Engineer: What is the target?

Analyst: It is a FixG C-terminal immunoglobulin-like domain-containing protein from unclassified Candidatus Micrarchaeota, possibly just one domain of it.

Engineer: Here is the target sequence: MKIKYSHFPLSLRAFTRSELELTIEVENDDGQAYWIEADITLQNGLSLVPDSSLQKGRTRLGIVKEGEIKSKKLKIFSKTDPGEYKITLAVYAFDRDAVIANRQDKEITLRSERL

And the starting binder, a nanobody: EVQLQASGGGLVQAGGSLRLSCAASGRTDSTYLMAWFRQAPGKEREFVTAIWLDDGDASYTDSVKGRFTISRDNAKNTVYLEMNSLKPEDTAVYYCATQESDSFLALVQREEKIYWGQGTQVTVSS

Structure prediction before any mutation:
């Protein structure tokens, strides 16, 4: 299982409300189909909603067949001081018996900058 | 189409507790996620908490973590919101909500059609 991510813009704007779009891409390079989910945890200052603090969520990519690539886009909202802010992804692949066959953790560091 | 009925609101003193219920009826075979939103006077409706109906996992906004607990009874197609240590800031109309998709992010970022229950008023006096 190969996991890639990208985000736009490259950095957050400090001291004001800003947002960016995170794209998560999962390639199933294993010999069987998996049900793939990702748990998302945000550092304080980041949120999954624009007007409140929501730091935990889950996204489901669903069934990913052998050799298939699926992606998911989500928004990250912020109101931050300058600095670095972390997103943790825990990506789970479940087999046909709903047993975790694979798990990978990714840490994404976003920079908040004064413009 | 799915229909949601919220109940259990009322008047309570600060520090008190309430239990809200949301019963789903109609087409429930495509509901994978149930949520509570709330709307205070003069404010936009905001996300509070959600539960995945298949495994019971839940997500909460920081303002309610540790005080509110969402739970489910799939046999009754009902979710509950146990609200403890209530504060005047919790005063709002509470709405249950669902979507046909299992996309938590589409629900909380309001990127797809949301099916709303009628609200139930919660008033927390000081």
């Amino acid at each position: 299982m190969k996991i890639k991510y990208s985000h736009f813009p490259l950095s957050l704007r400090a001291f004001t409300r800003s947002e960016l779009e995170l794209t998560i891409e999962v390639e199933n390079d294993d010999g069987q189909a998996y049900w793939i989910e990702a748990d998302i945890t945000l550092q304080n200052g980041l949120s999954l909603v624009p007007d409140s603090s929501l730091q935990k969520g889950r996204t489901r990519l669903g069934i990913v067949k052998e050799g298939e690539i699926k992606s998911k886009k989500l928004k990250i909202f912020s109101k931050t001081d300058p600095g670095e802010y972390k997103i943790t992804l825990a990506v789970y692949a479940f087999d046909r018996d709903a047993v975790i066959a694979n798990r990978q953790d990714k840490e994404i560091t976003l920079r908040s900058e004064r413009l | 189409e799915v229909q949601l009925q919220a109940s259990g609101g009322g008047l309570v003193q600060a520090g008190g507790s309430l239990r809200l219920s949301c019963a789903a009826s109609g087409r429930t075979d495509s509901t994978y996620l149930m949520a509570w939103f709330r709307q205070a006077p003069g404010k936009e409706r905001e996300f509070v908490t959600a539960i995945w109906l298949d495994d019971g996992d839940a997500s909460y906004t920081d303002s309610v973590k540790g005080r509110f607990t969402i739970s489910r009874d799939n046999a009754k197609n009902t979710v509950y919101l146990e609200m403890n240590s209530l504060k005047p800031e919790d005063t709002a109309v509470y709405y249950c909500a669902t979507q046909e998709s299992d996309s938590f992010l589409a629900l909380v970022q309001r990127e797809e059609k949301i099916y709303w229950g009628q609200g139930t008023q919660v008033t927390v006096s000081s």

Where is the site?

Analyst: It covers the target's loop residues L48, V49 and D51 to Q55, and strand residues I40, K56 to R60, K72, L74, K75 and F77, mixing hydrophobic and positively charged side chains. Numbering is sequential along each chain, with no antibody scheme. All structures and outcomes here are computed predictions, not measurements.

Engineer: Take S103D, in the binder's CDR3. The serine only grazes the target's K72.

Analyst: The variant ranks far better and becomes the working design. D103 forms a salt bridge with K72 and a hydrogen bond to the target's T59. Its carboxylate probably supplies a charge partner that serine cannot offer the lysine.

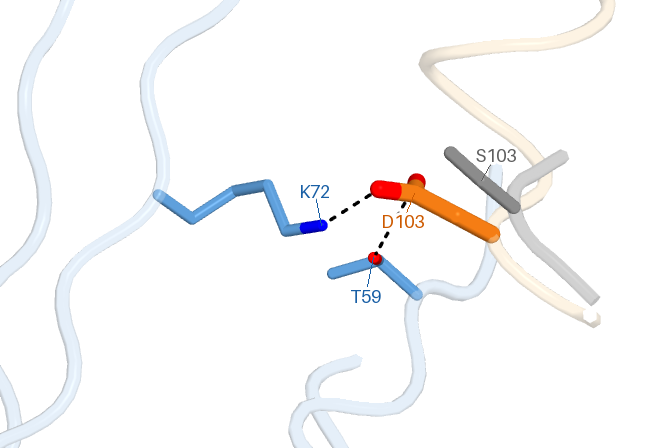
S103D beside the target's T59 and K72, with the old side chain gray, the new one orange and target residues blue. Dashes in these pictures mark polar contacts in a single prediction; the text counts only contacts that most of the models share.

Engineer: What about L105I with E112V, both in CDR3? L105 rests on the target's L48, T59 and L74, while E112 has no steady contact.

Analyst: The pair ranks better, so both carry forward. I105 gives up L74 but packs against the target's I40, L48, G57, R58 and T59, and forms a backbone-to-backbone hydrogen bond with R58. Isoleucine branches close to the backbone and favors strand geometry, which may help. V112 makes no steady contact either, but this variant cannot separate the mutations.

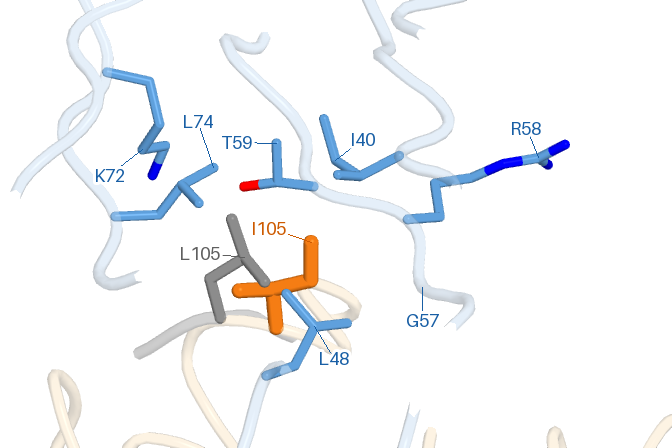
L105I among the target's I40, L48, G57, R58, T59 and L74.

Engineer: And I105L with V112Y? The isoleucine holds those contacts around R58, and the valine has no lasting partner.

Analyst: That ranks worse, and neither is kept. Leucine returns to L48, T59 and L74, and the binder loses its backbone hydrogen bonds to R58 from both 104 and 105. Y112 finds no steady contact, so I suspect the leucine.

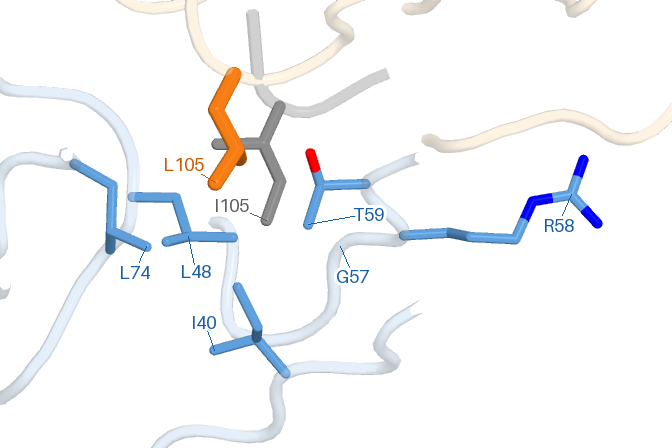
I105L with the target's I40, L48, G57, R58, T59 and L74.

Engineer: In CDR2, W52 has no steady hold on the target in the working design. How does W52Y fare?

Analyst: Worse, so tryptophan stays. Y52 packs against the target's R58 and R60, and the binder's D57 gains a salt bridge with R58. The contacts don't explain the drop, and adding more is evidently no guarantee of improvement.

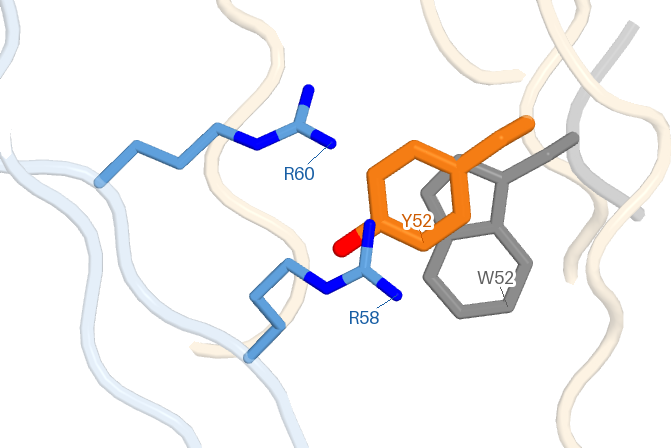
W52Y near the target's R58 and R60.

Engineer: Back in CDR3, V108 lies against the target's V49 and L54. What does V108F do?

Analyst: It ranks far worse, and the binder has no reliable predicted placement. Both residues are hydrophobic, so the likely trouble is size: a phenyl ring may not fit where valine does.

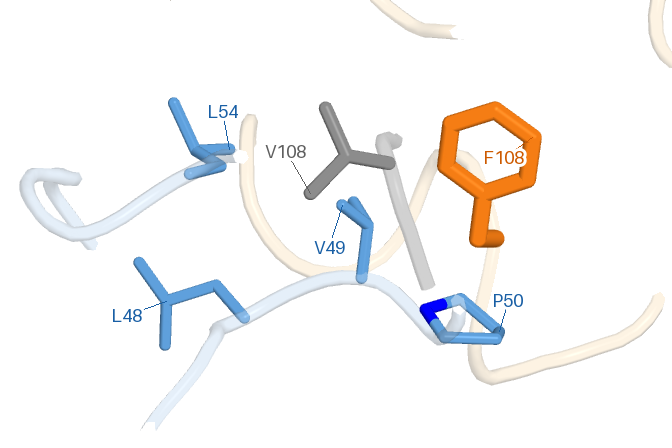
V108F beside the target's L48, V49, P50 and L54.

Engineer: Consider D103N. The aspartate bridges to the target's K72, and both packs on and hydrogen-bonds to T59.

Analyst: This variant ranks far worse. N103 only brushes those residues, and the binder's F104 loses its backbone bond to the target's R58. Asparagine is nearly the same shape but neutral. Together with the serine result, that points to the negative charge as what matters.

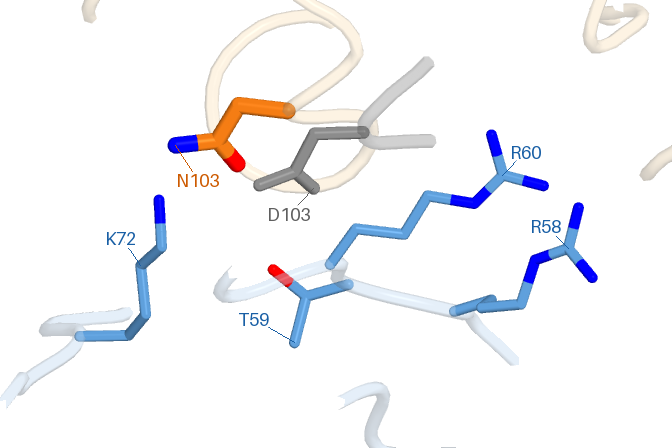
D103N with the target's R58, T59, R60 and K72.

Engineer: How about D102E with F104I, in CDR3? D102 packs and forms a salt bridge with the target's R60. F104 covers L54 and G57 and bonds to the R58 backbone.

Analyst: Together they rank far worse, with no dependable docking to inspect. Isoleucine may fail to replace the flat ring over the glycine, or the longer glutamate may sit badly. Neither can be singled out.

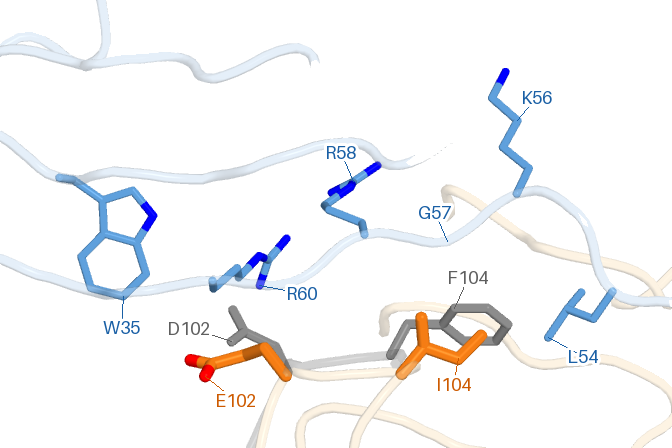
F104I and D102E near the target's W35, L54, G57, R58 and R60.

Engineer: What about I105L alone, keeping V112? Again, the isoleucine touches the target's I40, L48 and G57 to T59.

Analyst: It ranks far worse. Leucine again settles on L48, T59 and L74 without the R58 backbone bond, and the binder's D103 loses its grip on T59. This isolates position 105 and suggests that isoleucine drove the earlier gain by seating the loop along the strand. The contacts don't say why the drop is smaller with Y112.

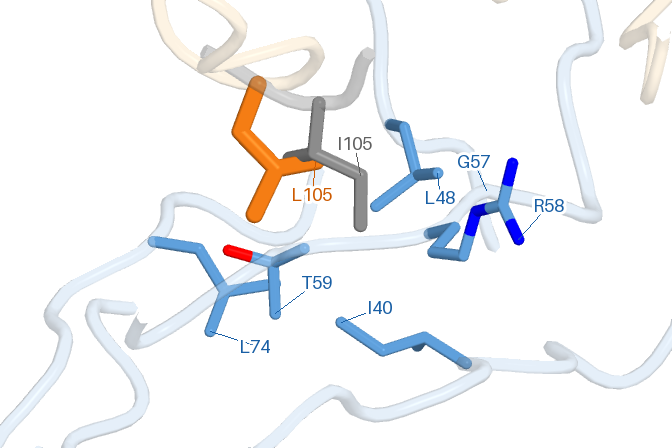
I105L on its own, among the target's I40, L48, G57, R58, T59 and L74.

Engineer: Take D102Y with I105P. The aspartate pairs with the target's R60, and the isoleucine supplies that packing and the R58 backbone bond.

Analyst: The combination ranks far worse and yields no trustworthy arrangement of the complex. Proline has no backbone NH and restricts the chain, so it plausibly disrupts pairing with the strand. The bulky tyrosine could also contribute.

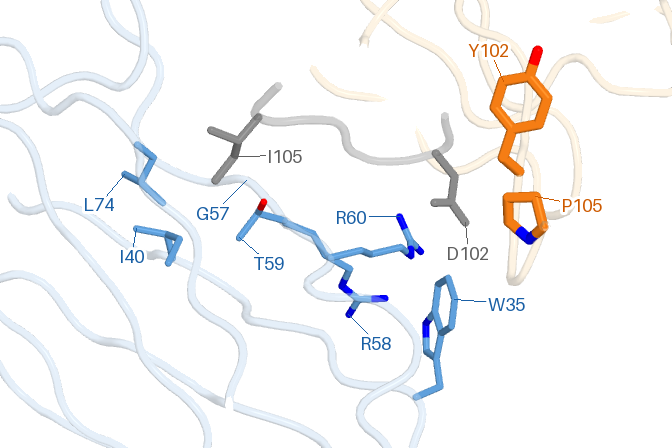
I105P and D102Y, overlaid on the earlier design's pose, with the target's I40, G57, R58, T59 and R60.

Engineer: The binder's S59, in CDR2, just skims the target's L54. What happens with S59D?

Analyst: The variant ranks far worse. D59 has no steady contact, and the framework's T61 comes off the target's S52. An unpaired charge beside a leucine may be costly, though the contacts hardly account for so large a drop.

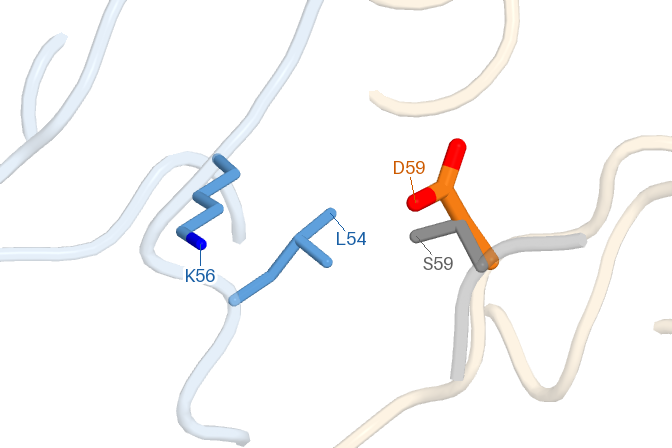
S59D near the target's L54 and K56.

Engineer: And D102K, reversing the charge that pairs with the target's R60?

Analyst: It ranks about the same, and the working design keeps D102. K102 still packs against R60 despite the like charges. That salt bridge therefore seems dispensable, which shifts suspicion toward F104I and I105P in the earlier pairs without settling either case.

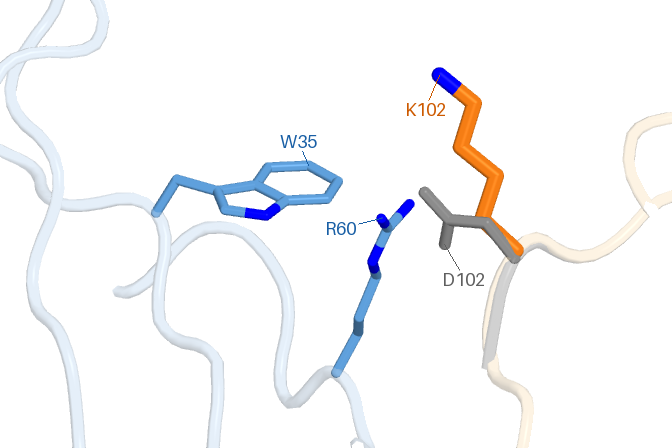
D102K beside the target's W35 and R60.

Engineer: What of F104Y with Q109Y? F104 sits on the target's L54 and G57 and bonds to R58. Q109, also in CDR3, packs on K75 and hydrogen-bonds to the backbones of L48 and K75.

Analyst: They rank far worse, leaving the binder's position uncertain. Tyrosine at 109 lacks the amide that can make both bonds, and an added hydroxyl at 104 may crowd the target. Either or both could be responsible.

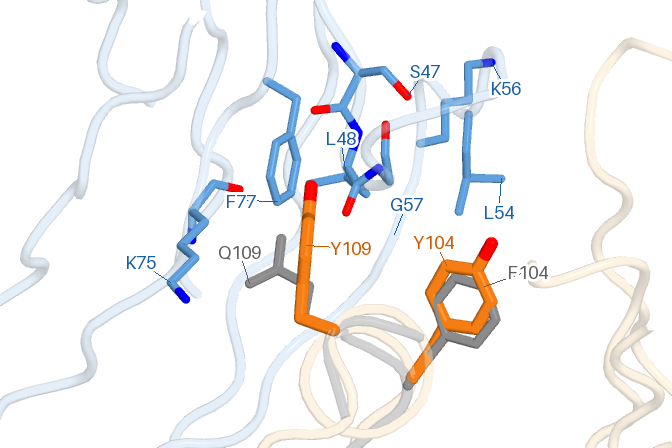
Q109Y and F104Y, overlaid on the earlier design's pose, with the target's L48, L54, G57, K75 and F77.

Engineer: E100, in CDR3, makes no steady target contact. How does E100D compare?

Analyst: The ranking is essentially unchanged, and the mutation is not kept. D100 also has no steady partner, so shortening the side chain while preserving its charge seems to matter little.

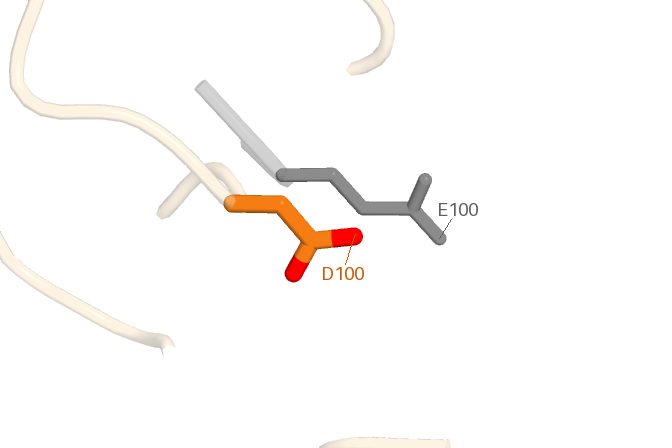
E100D, with no target residue close enough to be drawn.

Engineer: Further along CDR3, E111 forms a salt bridge with the target's K75. What about E111K?

Analyst: It ranks about level, so E111 stays. K111 hydrogen-bonds to the backbone of the target's K73 instead. The new bond may offset the loss, or the bridge may contribute little.

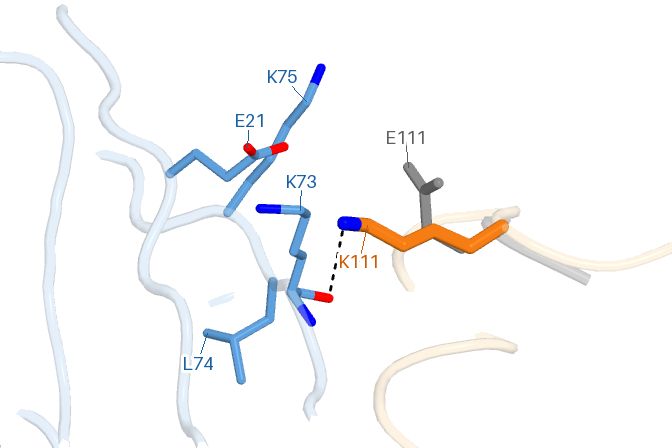
E111K near the target's E21, K73, L74 and K75.

Engineer: And Q99D? That CDR3 glutamine has no lasting contact with the target.

Analyst: This ranks better and joins the working design. D99 makes no steady contact either, so direct interactions don't explain the gain. It might influence the loop's shape or complement the site's positive charge from a distance.

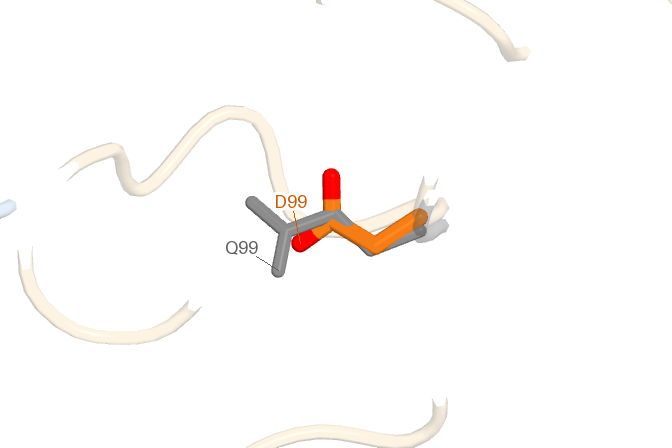
Q99D, with no target residue near enough to appear.

Engineer: Which design is best overall?

Analyst: The one carrying Q99D, S103D, L105I and E112V. It ranks far better than the start, with a confidently predicted interface. Its sequence is: EVQLQASGGGLVQAGGSLRLSCAASGRTDSTYLMAWFRQAPGKEREFVTAIWLDDGDASYTDSVKGRFTISRDNAKNTVYLEMNSLKPEDTAVYYCATDESDDFIALVQREVKIYWGQGTQVTVSS

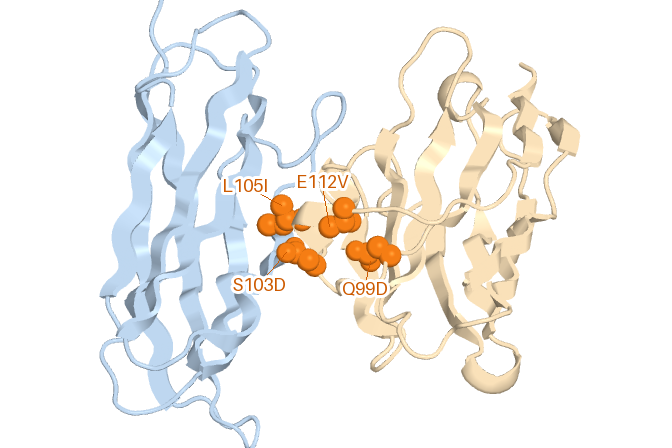
The final complex, with the target pale blue, the binder pale orange and side chains that differ from the start as orange spheres.

Engineer: So what does this target want from a binder?

Analyst: The predictions favor a CDR3 lying along the target's R58 to R60 strand, held by backbone hydrogen bonds. The clearest preferences are a negative aspartate at binder position 103, facing the target's K72 and T59, isoleucine at 105 against I40 and L48, and a compact hydrophobic residue at 108 against V49 and L54.

They also favor keeping F104 and Q109, although these change only in paired mutations, and having aspartate at 99, for unclear reasons. The framework's F47, T61 and D62 hold the target's S52 to L54 loop throughout the final model, but their importance is untested. Positions 102 and 111 each tolerate a charge reversal, so not every salt bridge is essential.

On the binder, the predictions argue against a neutral residue at 103, leucine and probably proline at 105, a bulky ring at 108, aspartate at 59 and tyrosine at 52.